# Editing a nanobody against ferrous iron transport protein A

The target is ferrous iron transport protein A from Alphaproteobacteria, a small protein associated with bacterial iron uptake. The site centres on a strand whose side chains are largely hydrophobic, flanked by helices and loops bearing charged residues.

Target sequence, possibly one domain of the protein: MKLHELLPGRVARVRGVDPASTELEAKLREVGFSEGDEVEMLTRGPFGGRTLAVRLNRTIIALRAPEAALVEVEPV

Starting nanobody, 125 residues: DVQLVESGGGLVNPGGSLRLSCAASGRTLSDDVVGWFRQAPGKEREFVVAIFDDGGTFDAVSLEGRFTISRDNAKNTVYLQINSLRPEDTAVYYCASGKMRRIDEGTAIIRFDYWGQGTLVTVSS

A model of the two together, with the target as the first chain:
Amino acid sequence: MKLHELLPGRVARVRGVDPASTELEAKLREVGFSEGDEVEMLTRGPFGGRTLAVRLNRTIIALRAPEAALVEVEPV
Amino acid sequence: DVQLVESGGGLVNPGGSLRLSCAASGRTLSDDVVGWFRQAPGKEREFVVAIFDDGGTFDAVSLEGRFTISRDNAKNTVYLQINSLRPEDTAVYYCASGKMRRIDEGTAIIRFDYWGQGTLVTVSS
Repeated sequence: MKLHELLPGRVARVRGVDPASTELEAKLREVGFSEGDEVEMLTRGPFGGRTLAVRLNRTIIALRAPEAALVEVEPV
Repeated sequence: DVQLVESGGGLVNPGGSLRLSCAASGRTLSDDVVGWFRQAPGKEREFVVAIFDDGGTFDAVSLEGRFTISRDNAKNTVYLQINSLRPEDTAVYYCASGKMRRIDEGTAIIRFDYWGQGTLVTVSS
């Protein structure tokens, strides 16, 4: 499933990042998404409703839903 | 030396309220993003609520607005007000602080580099 589809309070494991856009993939890797890492959905609207907030290890990441759709996750 | 010290935990009846404090030394919290996390026995640490350096806040939607964060910059202290306590809120509550780094207009990273030792909240069942 895609990261933006994860319901608030749910935890998943990162399985990959869509390589179709080299620039967007590089951004998501710089932000910290790596295969095998745990991610927790926190909320779907901290900055105006189309931004997601997730916990990735000791980091909170805010990003827009279309970019989160490039992150493949597996529910734990 | 940076130190965050939580206080205000204790035993409370269901439906009650508590106010937790997080006092800092060696770091000025008004420049930070400050968050509250909790860890129930046998569970992973989970996010509760955070306050940004501009005063904006956000919380985990699953907590239904029962948790309110505030900051007193003159005392270098952040508070967590917990209302309508339920047995499932029993946990060690941690204060954490860090900086927000904006990557671009729609993307930001908050790294919580400083953590307190926690304060225990027990809600009787």

Numbering runs sequentially along each chain, without an antibody scheme. The structures here are predicted, and every binding verdict is computed from them rather than measured.

Initially, the nanobody's CDR3 pairs backbone to backbone with the target's Arg58, Ile60 and Ala62, while CDR2 and the framework lie near the target's Leu42, Phe47 and Ile60. Each candidate is made from and compared with the reference, the best design so far. All edits are to the nanobody.

## I109G

With I109G in CDR3, predicted affinity falls sharply. Ile109 rests against the target's Val31 and Ile61, whereas the glycine candidate cannot be placed reliably. Removing the side chain probably empties a hydrophobic niche and loosens the paired backbone.

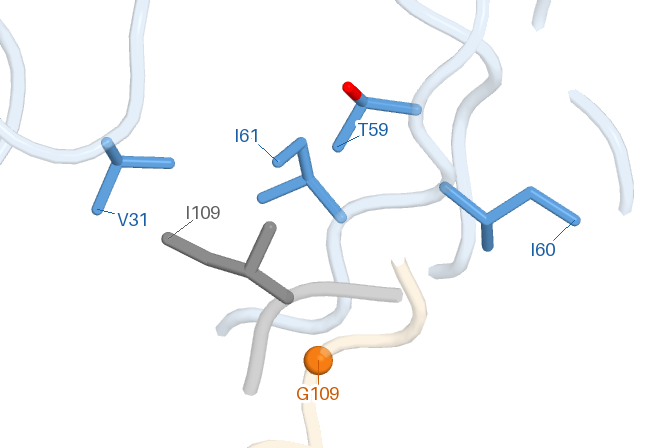
I109G, overlaid on the earlier pose near Val31, Ile60 and Ile61, with the old side chain gray, the new residue orange and target residues blue. Dashes in these pictures mark polar contacts in a single prediction; only those that persist from model to model count as bonds in the text.

## A108E and F112I

Combining A108E and F112I in CDR3 makes binding far less likely, by the model. Ala108 and Phe112 form backbone hydrogen bonds with the target's Ala62 and Arg58 respectively, and the phenyl ring covers its Ile60. No dependable pose remains. Charge beside a hydrophobic strand or loss of the ring could be responsible.

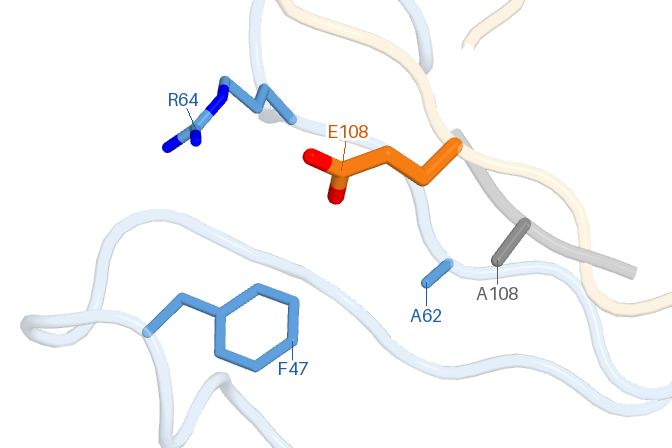
A108E beside the target's Phe47, Ala62 and Arg64.

## D104L

The CDR3 edit D104L is expected to hurt badly. Asp104 forms a salt bridge with the target's Lys27, despite sitting near the like-charged Glu67. With leucine the binding mode becomes uncertain, suggesting that the bridge outweighs the repulsion.

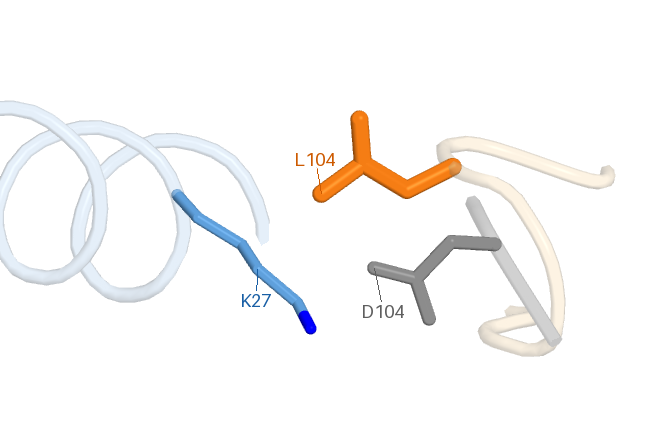
D104L, overlaid on the earlier pose beside the target's Lys27.

## A108W and I109V

Predicted affinity rises with A108W and I109V. Trp108 keeps alanine's backbone bond to the target's Ala62 and spreads its ring over Phe47, Ile60 and Ala62. Val109 still reaches the target's Val31 and Ile61.

Some contacts lapse, including the hydrogen bond from the nanobody's Thr107 to Glu67. The added hydrophobic burial plausibly compensates, though the gain belongs to the pair. Both edits enter the reference.

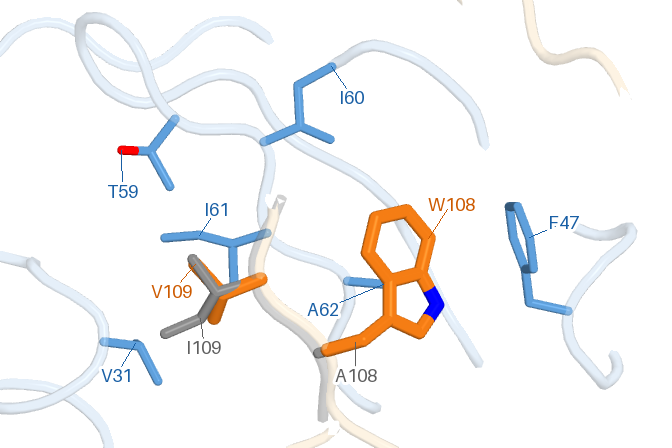
A108W and I109V among the target's Val31, Phe47, Ile60, Ile61 and Ala62.

## F58T and G106P

F58T in CDR2 and G106P in CDR3 bring a steep fall in predicted affinity. The nanobody's Phe58 nestles among the target's Leu42, Thr43, Phe47 and Ala53, but threonine holds no lasting contact. Pro106 leans on the target's Arg64, which glycine only grazes.

The pose moves, and the nanobody's Thr107 loses its hydrogen bond to Lys27. Lost hydrophobic cover and a stiffer loop are both possible causes, and neither edit is kept.

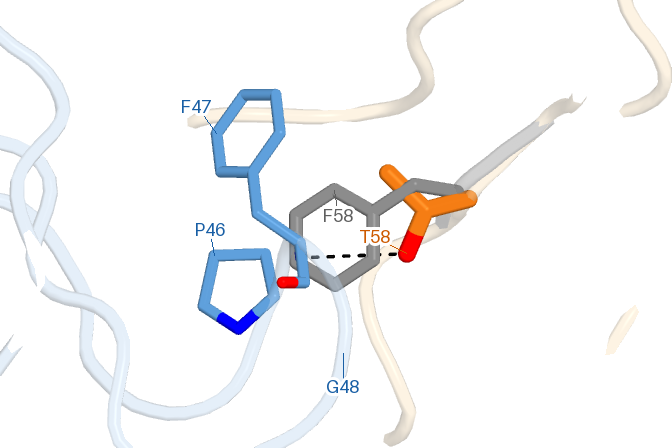
F58T near the target's Pro46, Phe47 and Gly48, with the old binder overlaid on the new pose.

## I110S

I110S in CDR3 leaves the nanobody less likely to bind, by the model. Serine preserves the backbone bond to the target's Ile60, and polar contacts with Glu30 and Glu67 even return elsewhere. The contacts do not explain the decline, though isoleucine may better support a strand-like shape.

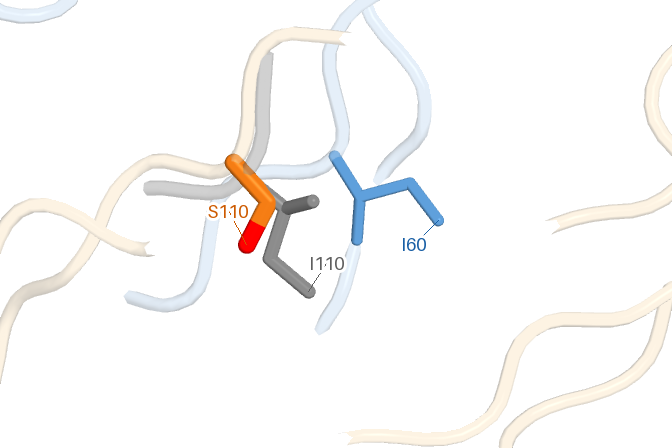
I110S next to the target's Ile60.

## D104E and E105F

Together, the CDR3 edits D104E and E105F are expected to hurt. Glu104 retains the salt bridge to the target's Lys27 but approaches the like-charged Glu23. Phe105 makes a backbone hydrogen bond to the target's Arg64, which Glu105 only skims. The longer acid may add repulsion, or removing a negative charge near Arg64 may be costly. The reference stands.

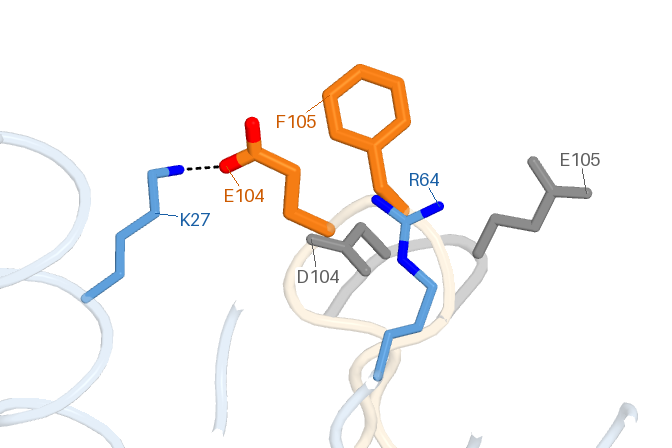
D104E and E105F with the target's Lys27 and Arg64.

## F58L and G106L

The candidate carrying F58L and G106L is more likely to bind, by the model. Leu58 stays against the target's Leu42 and Thr43, trading Phe47 and Ala53 for Ile60. Leu106 settles onto the target's Thr51 and Arg64, where glycine offers almost nothing.

The nanobody's Asp104 and Thr107 also gain polar bonds to Arg64, and its Arg101 bridges to Glu30. A better-seated CDR3 may be the reason, although neither edit is isolated. This becomes the reference.

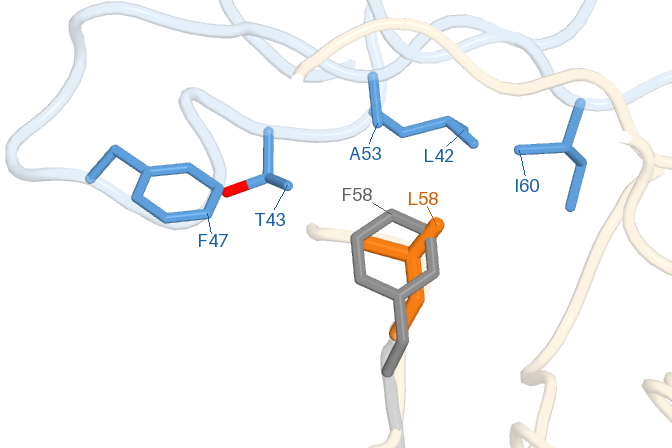
F58L among the target's Leu42, Thr43, Phe47, Ala53 and Ile60.

## W108V and V109I

Predicted affinity falls with W108V and V109I. Val108 keeps the backbone bond and side-chain contact with the target's Ala62, but lacks tryptophan's reach to Ile60 and Ile61. Ile109 meets the target's Val31 but loses Ile61. Reduced coverage of the strand is a likely cause, so the reference retains Trp108 and Val109.

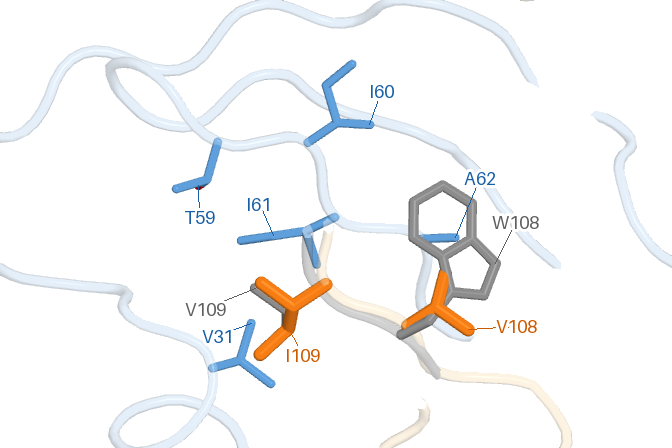
W108V and V109I beside the target's Val31, Ile60, Ile61 and Ala62.

## L58H

L58H in CDR2 is expected to hurt considerably. Leucine touches the target's Leu42, Thr43 and Ile60, while histidine holds only Thr43. This single edit suggests that a polar ring is a poor substitute on a mostly nonpolar surface.

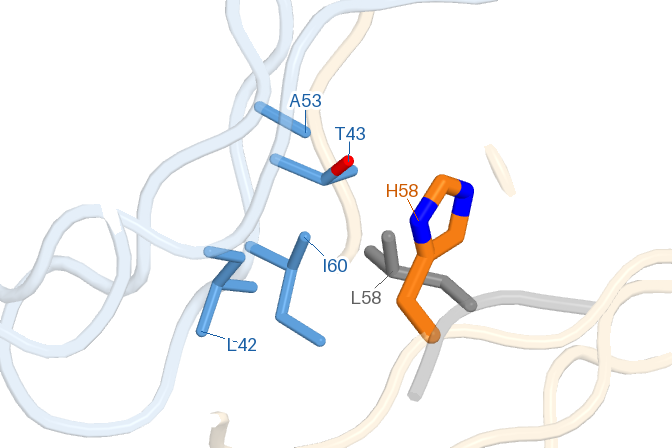
L58H near the target's Leu42, Thr43, Ala53 and Ile60.

## I110L and F112L

With I110L and F112L, binding is much less likely, by the model. Leu110 reproduces isoleucine's contacts with the target's Ile60. Leu112, however, loses the backbone bond to the target's Arg58 and only brushes Ile60. The framework's Trp115 also leaves Arg58, so this end of the interface appears to loosen, though either edit could contribute.

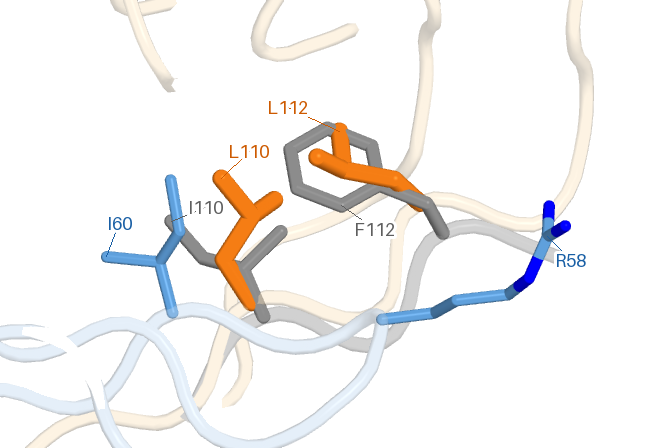
I110L and F112L with the target's Arg58 and Ile60.

## V109H and F112G

Predicted affinity drops heavily for V109H with F112G, and no trustworthy pose emerges. Histidine brings polarity where valine meets the target's Val31 and Ile61, while glycine removes the ring covering Ile60. Either could unsettle the strand pairing.

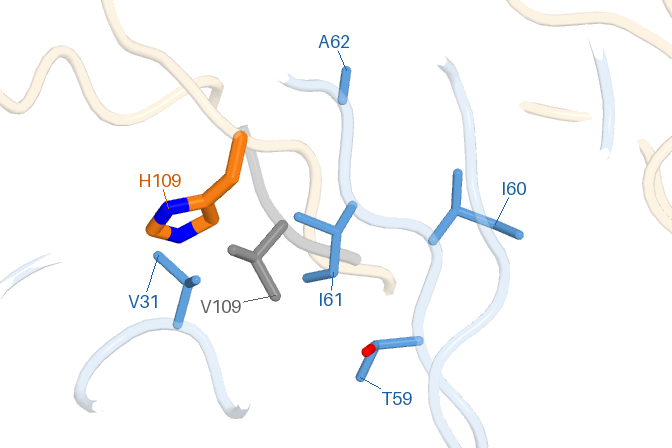
V109H near the target's Val31, Ile60 and Ile61.

## I103V

I103V in CDR3 leaves predicted affinity about the same. Both side chains sit at the fringe of the target's Lys27, Glu30 and Val31, so trimming a carbon probably costs little. The reference keeps isoleucine.

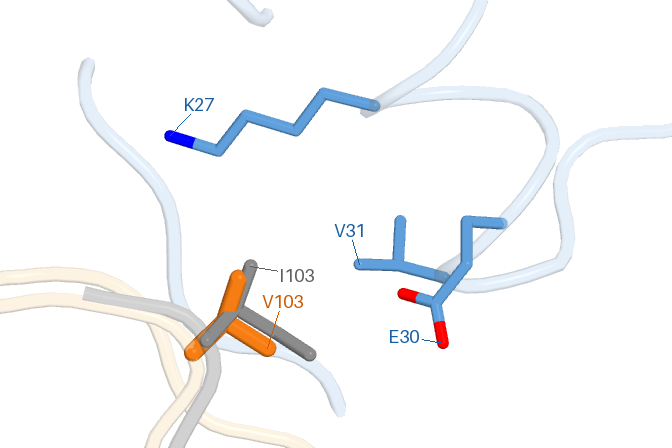
I103V beside the target's Lys27, Glu30 and Val31.

## G56R

The CDR2 edit G56R is expected to help. Glycine has no sustained contact, whereas arginine lies against the target's Phe47, and the nanobody's Phe52 rejoins that ring. The nanobody's Leu58 exchanges Leu42 and Thr43 for Ala53.

Arginine's long chain and flat, charged tip suit an aromatic face, which may explain the gain. The edit joins the reference.

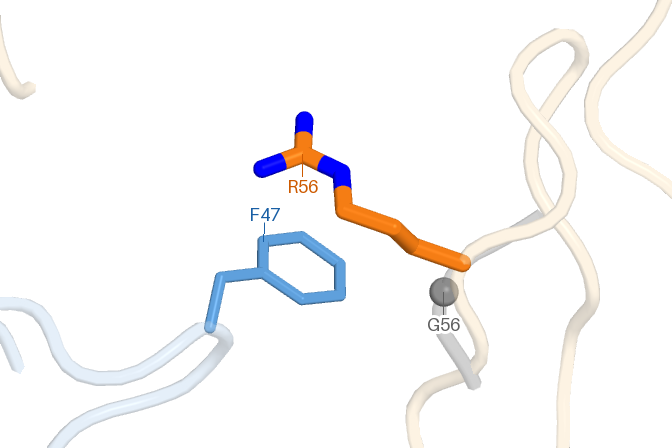
G56R against the target's Phe47.

## R101A and R111K

Predicted affinity is essentially unchanged by R101A and R111K in CDR3. Ala101 gives up the salt bridge to the target's Glu30, and Lys111 scarcely reaches Thr59, where arginine rests. These contacts seem dispensable, although a regained contact between Trp108 and the target's Phe47 may offset their loss. Neither edit is carried forward.

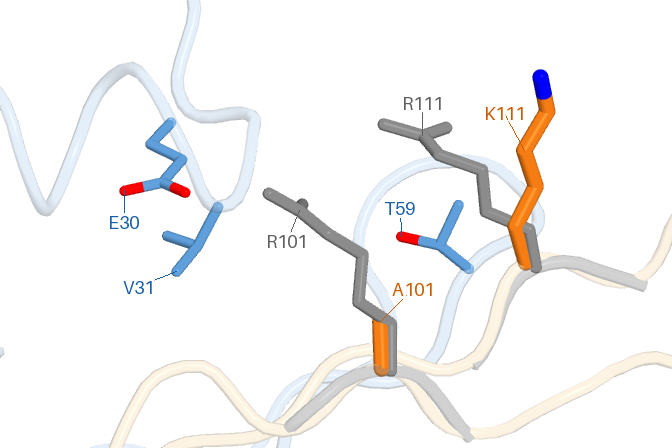
R111K and R101A with the target's Glu30, Val31 and Thr59.

## I103E and T107Y

I103E and T107Y, both in CDR3, make the nanobody far less likely to bind, by the model. Ile103 now leans on the target's Lys27, a contact glutamate loses. Thr107 hydrogen-bonds to the target's Lys27 and Arg64; tyrosine bonds to the Lys27 backbone and reaches Val31, but lets go of Arg64.

The framework's Val61 also loses its hold on the target's Leu42 and Thr43. The bulky ring or the new charge may be displacing the nanobody.

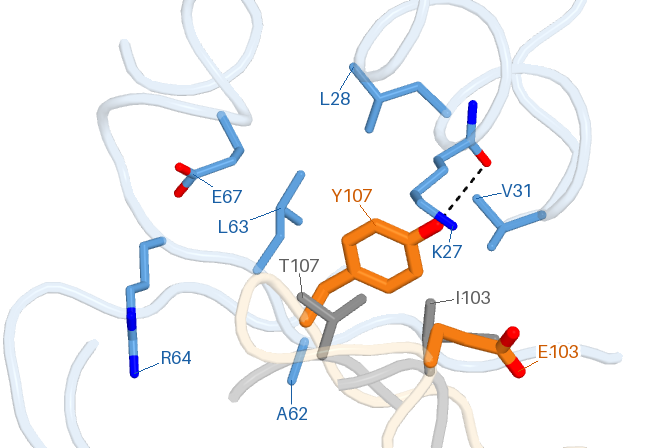
T107Y and I103E near the target's Lys27, Val31, Leu63 and Arg64.

## T107N

T107N alone lowers predicted affinity. Asparagine swaps threonine's hydrogen bonds to the target's Lys27 and Arg64 for bonds to Glu67 and the Ala62 backbone, and no longer sits snugly against Lys27 and Leu63. The neighbouring Leu106 and Trp108 shed contacts too. Threonine's compact pairing of hydroxyl and methyl groups seems to fit better.

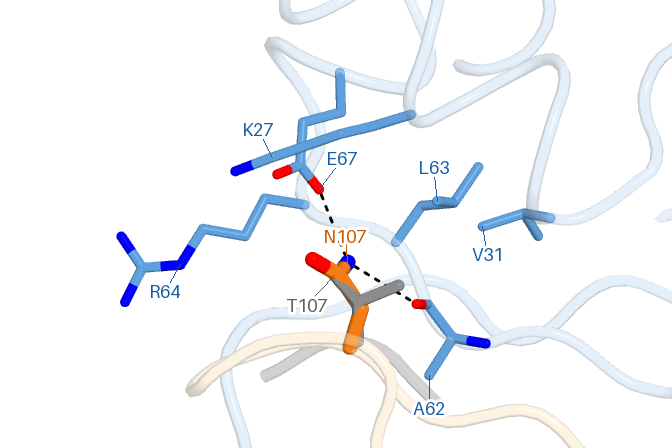
T107N among the target's Lys27, Ala62, Leu63, Arg64 and Glu67.

## L106E and F112L

The pair L106E and F112L is expected to hurt. Glu106 stays against the target's Thr51 and Arg64 and adds a salt bridge to the latter, while Leu112 touches Ile60 and forms a backbone bond with Arg58.

Elsewhere, the nanobody's Thr107 loses its bond to Arg64, and its Val61 loses the backbone bond to Leu42. The new bridge may simply displace an existing interaction, but the leucine could also be at fault.

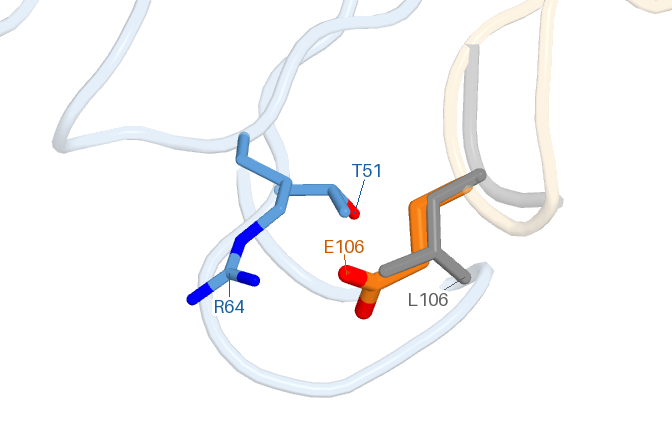
L106E beside the target's Thr51 and Arg64.

## The final design

The best design overall is the G56R candidate, which also carries F58L, G106L, A108W and I109V. Its interface is confidently modelled, and its predicted affinity is far above that of the start.

Final sequence: DVQLVESGGGLVNPGGSLRLSCAASGRTLSDDVVGWFRQAPGKEREFVVAIFDDGRTLDAVSLEGRFTISRDNAKNTVYLQINSLRPEDTAVYYCASGKMRRIDELTWVIRFDYWGQGTLVTVSS

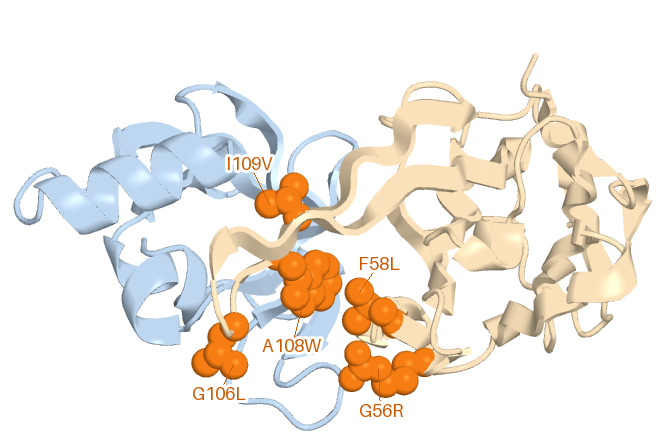
The whole final complex, with the target pale blue, the nanobody pale orange and side chains that differ from the start as orange spheres.

## What this target wants

The predictions favor a CDR3 that pairs with the target's strand at Ile60 and Ala62 and covers it with hydrophobic side chains. On the nanobody, that means tryptophan at 108 alongside valine at 109, isoleucine at 110 and phenylalanine at 112. Every candidate replacing Phe112 fares worse, though always with a second edit.

Around the target's Lys27 and Arg64, they favor a short acid at nanobody position 104, a compact threonine at 107 and leucine at 106, the last selected together with Leu58. In CDR2, position 58 appears to need a hydrophobic side chain, and arginine at 56 suits the target's Phe47. The nanobody's Arg101 and Arg111 look less important, and position 103 tolerates valine.

The predictions argue against glycine at 109, serine at 110, histidine at 58, asparagine at 107 and leucine in place of the acid at 104. An extra salt bridge or hydrogen bond offers no assurance of a predicted gain when existing contacts are given up for it.